# Designing a minibinder for a Beijerinckiaceae HTH cro/C1-type protein

How do you hold on to a surface that is part strand edge and part helix? A strand edge offers backbone groups that need hydrogen-bond partners, while a helical face of methionine, alanine and glycine calls for close nonpolar packing. Our target, an HTH cro/C1-type domain-containing protein from Beijerinckiaceae, poses both problems side by side.

Here is the target: MTPDQCRMARAGLSLGARELAEAARVSVNTITRFEAGQGIQAMTLGLIQKALEMKGVEFTSDSSGVGAWLRKQPAATTTPLAAASASLDVPADVPA

And here is our starting minibinder, 85 residues long: MRALNLRIGGQLARVELDDDYLEVAYRDDRKGGRRDSVRIKNPPESAAEIAETARAMLRALFPDYPAAVDAAADEFGRRIEADDS

Predicted structure:
């Protein structure tokens, strides 16, 4: 579980950092440090991840090999699967 | 199956709704193109609630691109509504 995954999971569950800390039985400061990219002990990371998993979250993390789902997609054209899915290219939103 | 492939801030992401979960996946260029995902099991049933959950998750992932996140979440909600009718 990465800092980005943790923030997304909390957002998806509508949990604050304090609520997650209570559920995982860790300090709020531990959540804040982890989400800022600071290292935490592996046991502490496991507590946080398990608390989120118990609330209905599932995490996946794959190395470059499984990044193939992004590489195996057609470069410009989504494969028409009965036209059931579509790609949305969001305009580049470059702040001045 | 309802899914939306996104490019926000030069990064690739995917939002997908399945009967079993709502998933946001993304490619983290800082980690050599590693794919990471978060799945919320037993997602809300309404298109509006699903879109708001996806908005919150995408805002957490792309905090510097609120307009793009909002557009993606709105489009995802519209696709869910169209598929449900």
């Amino acid at each position: 579980m990465t800092p980005d995954q943790c923030r997304m999971a909390r957002a998806g569950l509508s949990l604050g950092a304090r609520e997650l800390a209570e559920a995982a039985r860790v300090s709020v400061n531990t959540i804040t440090r982890f989400e800022a990219g600071q290292g935490i002990q592996a046991m502490t990371l496991g507590l946080i991840q398990k608390a989120l998993e118990m609330k209905g979250v599932e995490f996946t993390s794959d190395s470059s090999g499984v990044g193939a789902w992004l590489r195996k997609q057609p470069a410009a054209t989504t494969t028409p699967l009965a036209a059931a899915s579509a790609s949305l290219d969001v305009p580049a939103d470059v702040p001045a | 199956m309802r899914a939306l492939n996104l490019r926000i801030g030069g990064q690739l992401a995917r939002v997908e709704l399945d009967d079993d979960y709502l998933e946001v996946a993304y490619r983290d260029d800082r980690k050599g193109g590693r794919r990471d995902s978060v799945r919320i099991k037993n997602p809300p049933e309404s298109a509006a609630e699903i879109a708001e959950t996806a908005r919150a998750m995408l805002r957490a992932l792309f905090p510097d691109y609120p307009a793009a996140v909002d557009a993606a979440a709105d489009e995802f909600g519209r696709r869910i509504e169209a598929d449900d009718s």

All the structures and binding effects that follow are computed, and none is measured.

At the outset, the binder's fourth strand pairs with the target's backbone between Gly56 and Asp62. Its first helix lies against target Met8, Ala11 and Gly12, and its first strand runs beside target Leu88. Each design is built on the current lead, the best so far, and compared with it. Mutations always refer to the binder.

## p.Leu4Met

We begin in the first strand with p.Leu4Met, and the prediction is essentially unchanged. Leucine rests on target Leu88, whereas the more flexible methionine only grazes target Ala86. Binder Leu12 also leaves target Leu70 as the pose shifts. Neither contact seems essential, and we keep the starting design.

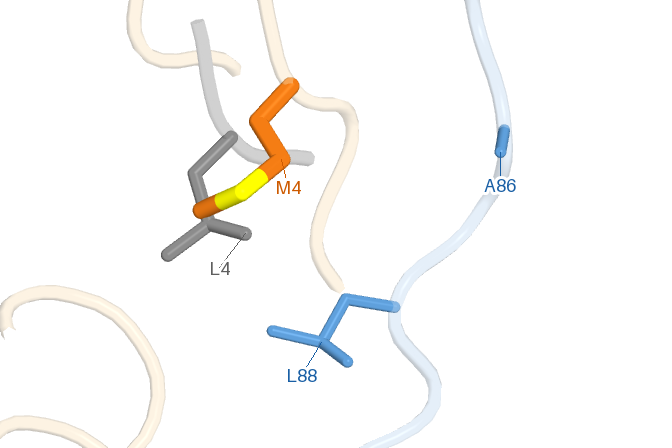
Close-up of p.Leu4Met, with the old side chain in gray, the new one in orange, and target Ala86 and Leu88 in blue. Dashes in these pictures mark polar contacts in a single prediction; the text follows the consensus of the predictions, so the two can differ.

## p.Lys31Ser

The loop mutation p.Lys31Ser comes out level with the current lead. Neither lysine nor serine keeps a contact with the target, which may be why losing the charge matters so little. Binder Tyr26 gains packing against target Gln5, but the mutation is not retained.

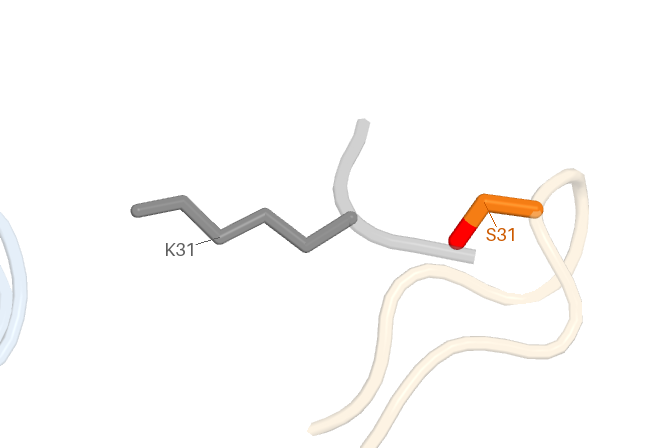
The site of p.Lys31Ser, with the old binder laid onto the new pose.

## p.Asp36Glu

With p.Asp36Glu, in the fourth strand, the model finds binding about as likely as before. Aspartate lies against target Gln5 and hydrogen-bonds to target Ser61. Glutamate carries the same charge one carbon farther out and simply packs against Ser61. The extra reach brings no advantage, so aspartate stays.

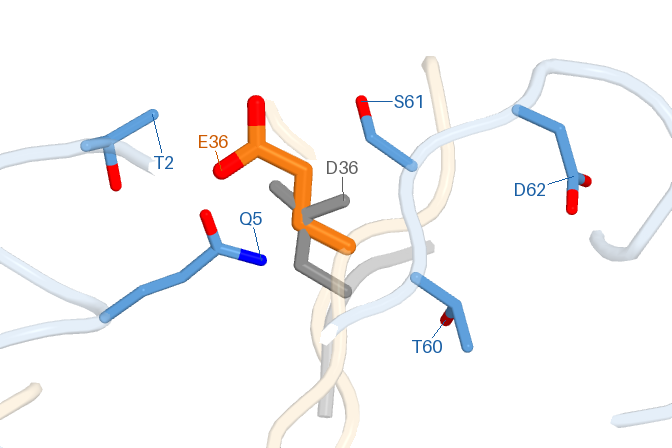
Here p.Asp36Glu sits among target Thr2, Gln5, Thr60, Ser61 and Asp62.

## p.Ile40Leu

Farther along that strand, p.Ile40Leu produces a tie. Isoleucine covers target Gly12, and leucine, branching farther from the backbone, reaches target Leu13 as well. Glycine leaves room on the helix surface, and apparently either shape can fill it. We stay with isoleucine.

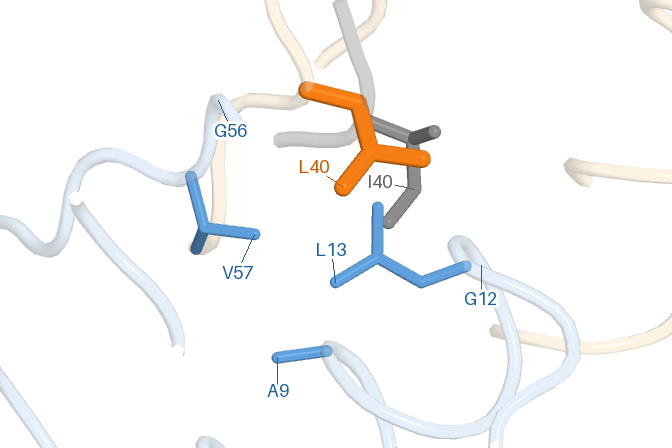
A view of p.Ile40Leu with target Ala9, Gly12, Leu13, Gly56 and Val57.

## p.Arg79Lys

In the second helix, p.Arg79Lys leaves the prediction about where it was. Arginine leans on target Ala86, while lysine keeps the positive charge but finds no lasting partner. That packing probably contributes little, and the current lead stands.

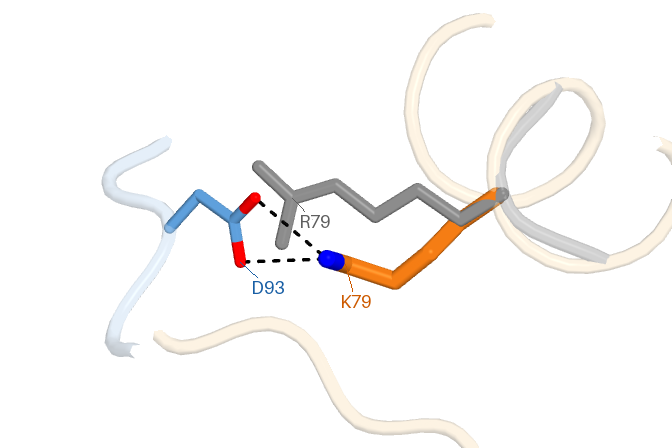
Target Asp93 is drawn with p.Arg79Lys, the old binder overlaid on the new pose.

## p.Ile8Arg and p.Ala60Ile

Combining p.Ile8Arg in the first strand with p.Ala60Ile in the first helix makes no appreciable difference. Binder Ile8 has no stable contact, and arginine there only brushes target Pro91 and Ala92. At position 60, isoleucine meets target Arg7 and Met8 just as alanine does, while binder Met57 now reaches that methionine too. The added bulk seems to fit, but neither mutation goes forward.

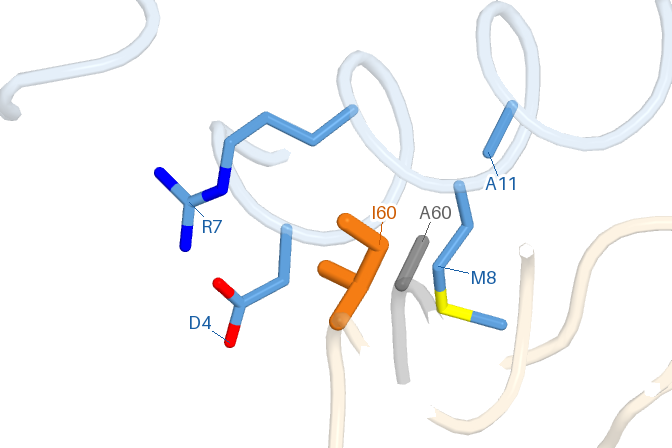
Close-up of p.Ala60Ile with target Asp4, Arg7, Met8 and Ala11.

## p.Gly33Asn

The design carrying p.Gly33Asn, in the fourth strand, is neither ahead nor behind. A faint contact with target Gly67 gives way to one with target Gly65, and binder Leu12 slips off target Leu70. The new amide finds no hydrogen-bond partner on the target, and we keep glycine.

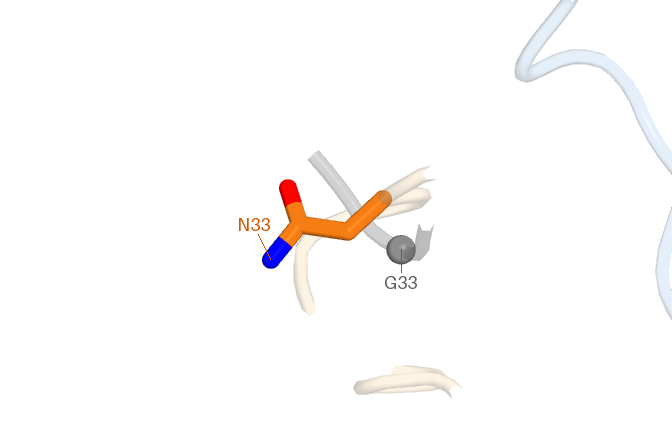
The site of p.Gly33Asn, with no target residue near enough to draw.

## p.Ala3Phe

Back in the first strand, p.Ala3Phe is about as likely to bind as the current lead, by the model. Alanine skims target Ala86, but the much larger ring settles against nothing on the target, and binder Leu12 again loses target Leu70. A ring presumably needs a surface to cover before it can help. Alanine remains.

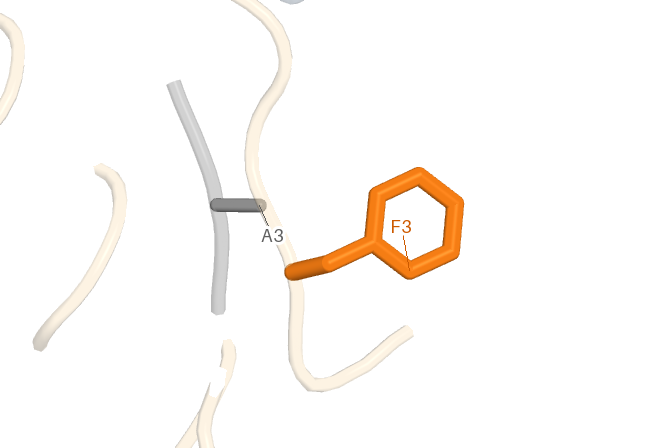
A close view of p.Ala3Phe, without nearby target residues.

## p.Arg7Glu and p.Ala68Ile

Together, p.Arg7Glu in the first strand and p.Ala68Ile in the second helix come out even. Arginine lightly touches target Leu88 and Val90, alanine lightly touches that same valine, and neither replacement holds a contact. Elsewhere, binder Lys41 gains a salt bridge to target Glu58, while binder Leu12 leaves target Leu70. These changes may cancel or may each be minor, and we set the pair aside.

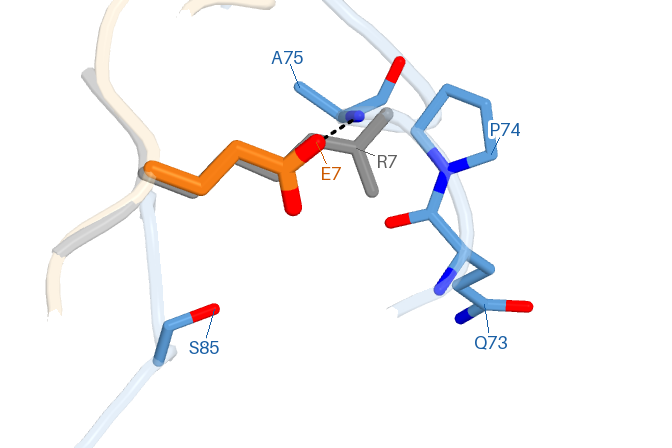
The old binder is laid onto the new pose for p.Arg7Glu, with target Gln73, Pro74, Ala75 and Ser85.

## p.Met1Ser

At the amino terminus, p.Met1Ser comes out ahead in the prediction. A small polar residue replaces a long nonpolar one, yet neither has a steady contact with the target. The pose shifts, but the contacts do not explain the gain. This design becomes the current lead, and Ser1 is carried forward.

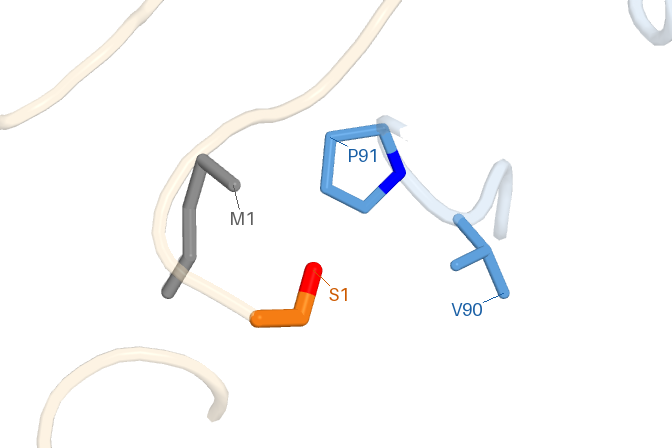
Close-up of p.Met1Ser with target Val90 and Pro91.

## p.Leu12Met

On this new background, p.Leu12Met in the second strand has no clear effect. In the current lead, the leucine sits against target Trp69, and methionine does not maintain that contact. This suggests the packing is dispensable, though we keep leucine.

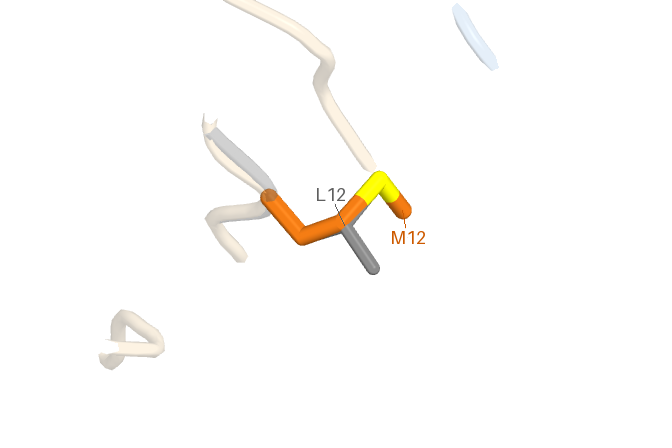
The site of p.Leu12Met, with the old binder superimposed on the new pose.

## p.Ala25Val and p.Tyr26Met

The third-strand pair p.Ala25Val and p.Tyr26Met makes binding less likely, by the model. Neither alanine nor valine at position 25 engages the target here. Tyrosine, however, hydrogen-bonds to target Thr2 and packs against target Asp4 and Met8, and methionine retains only the Met8 contact. Binder Arg34 gains a hydrogen bond to target Ser61 without rescuing the design. Losing the ring and its hydroxyl is a plausible cause, although valine could share the blame. Both mutations are dropped.

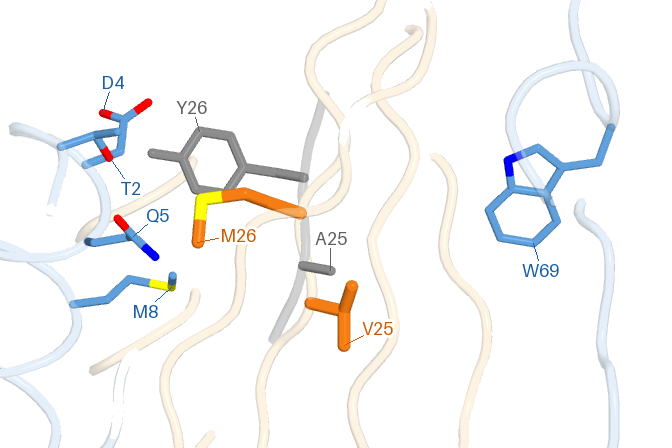
Both p.Tyr26Met and p.Ala25Val appear with target Thr2, Asp4, Gln5, Met8 and Trp69.

## p.Asp36Asn and p.Lys41Leu

With p.Asp36Asn and p.Lys41Leu, both in the fourth strand, the model finds the design more likely to bind. Asparagine preserves aspartate's packing on target Gln5 and its hydrogen bond to target Ser61. Leucine, like lysine, lies against target Gly56 and Glu58 and makes a backbone hydrogen bond to that glycine.

So what changes? The pose shifts, but the partners are the same, so contacts alone give no answer. Perhaps neutral side chains are easier to withdraw from water at this strand edge. We cannot credit either mutation alone, and both join Ser1 in the current lead.

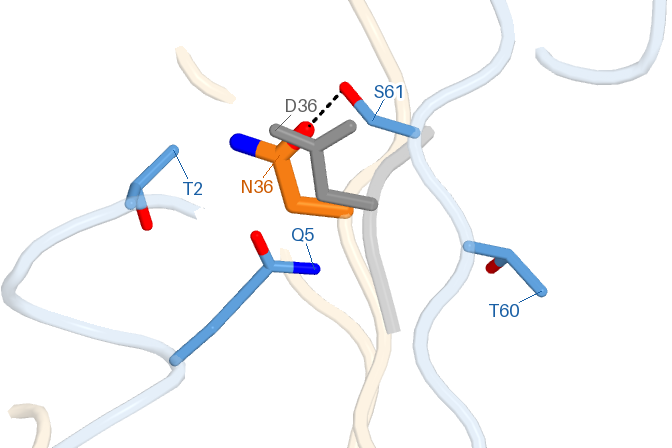
Close-up of p.Asp36Asn with target Thr2, Gln5, Thr60 and Ser61.

## p.Leu4Val

Returning to the first strand, p.Leu4Val ties with the current lead. Leucine now rests against target Asp89, while the shorter valine just reaches target Leu88. As with methionine earlier, looser packing here has no evident cost. Leucine stays.

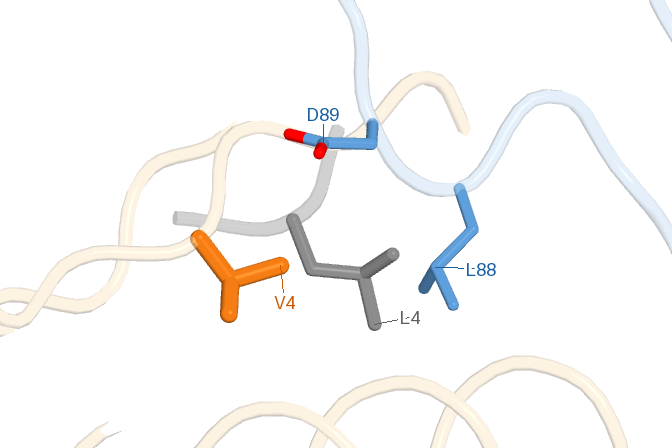
A view of p.Leu4Val beside target Leu88 and Asp89.

## p.Leu12Glu

Putting a charge into the second strand with p.Leu12Glu leaves the prediction much the same. Leucine contacts target Leu70 in this lead, whereas glutamate contacts target Trp69, and binder Leu41 loses its packing on target Glu58. Position 12 appears to accept quite different chemistries, and the current lead holds.

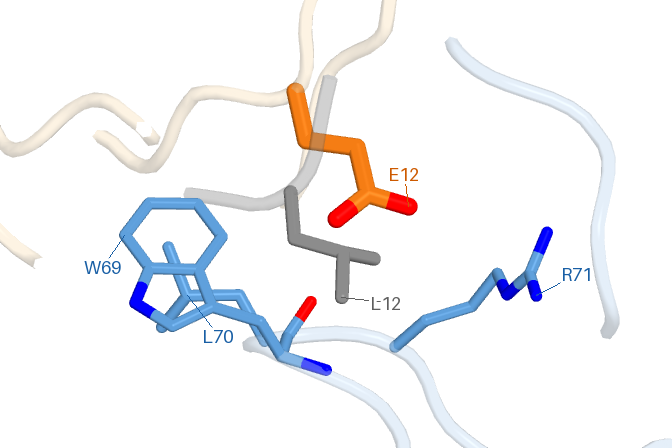
Here p.Leu12Glu is shown with target Trp69, Leu70 and Arg71.

## p.Arg14Tyr

Also in the second strand, p.Arg14Tyr comes out level. Arginine and tyrosine both lie against target Trp69, plausibly because each offers a flat group to its ring. Binder Ala60 loses contact with target Met8, and we retain arginine.

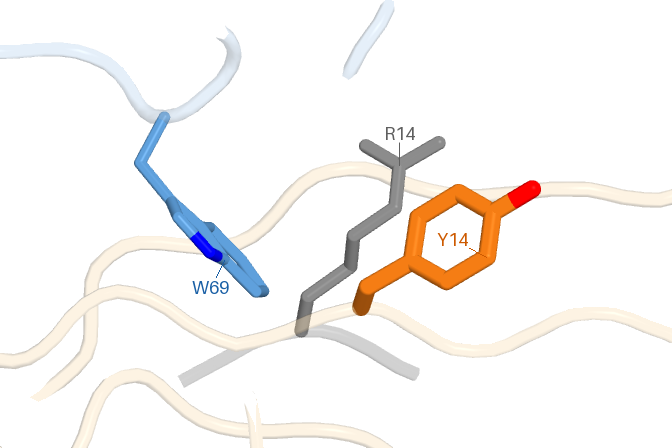
Close-up of p.Arg14Tyr with target Trp69.

## p.Tyr26Arg and p.Arg27Gln

In the third strand, p.Tyr26Arg with p.Arg27Gln falls far behind in the prediction. Tyrosine's hydrogen bond to target Thr2 and packing on target Met8 give way to packing and a salt bridge with target Asp4. At position 27, glutamine loses arginine's contact with target Val66, and binder Ala60 also comes off target Met8. A salt bridge, competing with water, may be poor compensation for that lost packing. Both designs that replace Tyr26 fall behind, but neither changes it alone. We discard the pair.

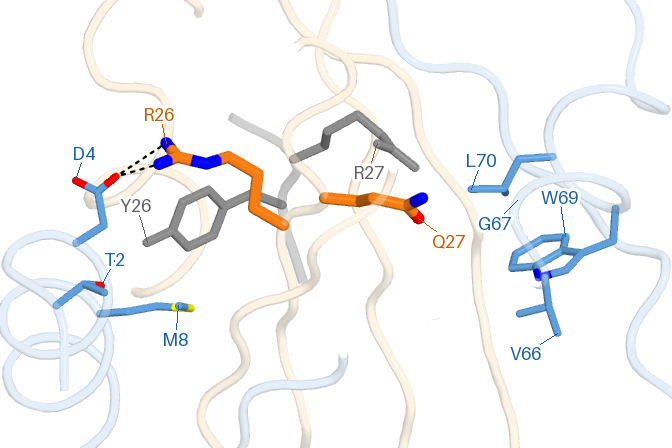
The mutations p.Tyr26Arg and p.Arg27Gln, with target residues including Thr2, Asp4, Met8 and Val66.

## What this target wants from a binder

The best design overall carries p.Met1Ser, p.Asp36Asn and p.Lys41Leu, and by the model it is far more likely to bind than the starting design.

Its sequence is: SRALNLRIGGQLARVELDDDYLEVAYRDDRKGGRRNSVRILNPPESAAEIAETARAMLRALFPDYPAAVDAAADEFGRRIEADDS

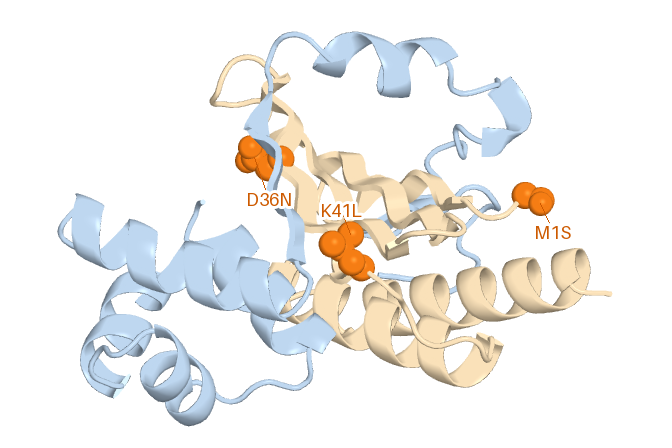
The whole final complex, with the target in pale blue, the binder in pale orange and the side chains that differ from the start as orange spheres.

The predictions favor an interface built on strand pairing. In the confidently modelled final complex, binder Arg35, Ser37, Arg39 and Leu41 make backbone hydrogen bonds with target Asp62, Thr60, Glu58 and Gly56, respectively, and Arg39 adds a salt bridge to Glu58. Along this strand, the favored combination is a neutral hydrogen-bonding side chain at position 36 with a nonpolar one at 41. Binder Asn5, Arg7 and Gly9 pair with another stretch, target Asp89, Ser87 and Ser85. Serine is also favored at the binder's amino terminus, for reasons that remain unclear.

Against the target's helix, the model places nonpolar side chains: binder Val24, Val38, Ala60 and Leu61 around target Met8, and binder Ile40 and Met57 over target Gly12. Binder Tyr26 seems well suited to this patch, covering Met8 while hydrogen-bonding to target Thr2.

The predictions give little reason to add bulk where it meets no target surface, and they are indifferent to the swaps tried at binder positions 4, 12 and 14. What they argue against is replacing Tyr26 together with a neighbor, even when the exchange offers a new salt bridge.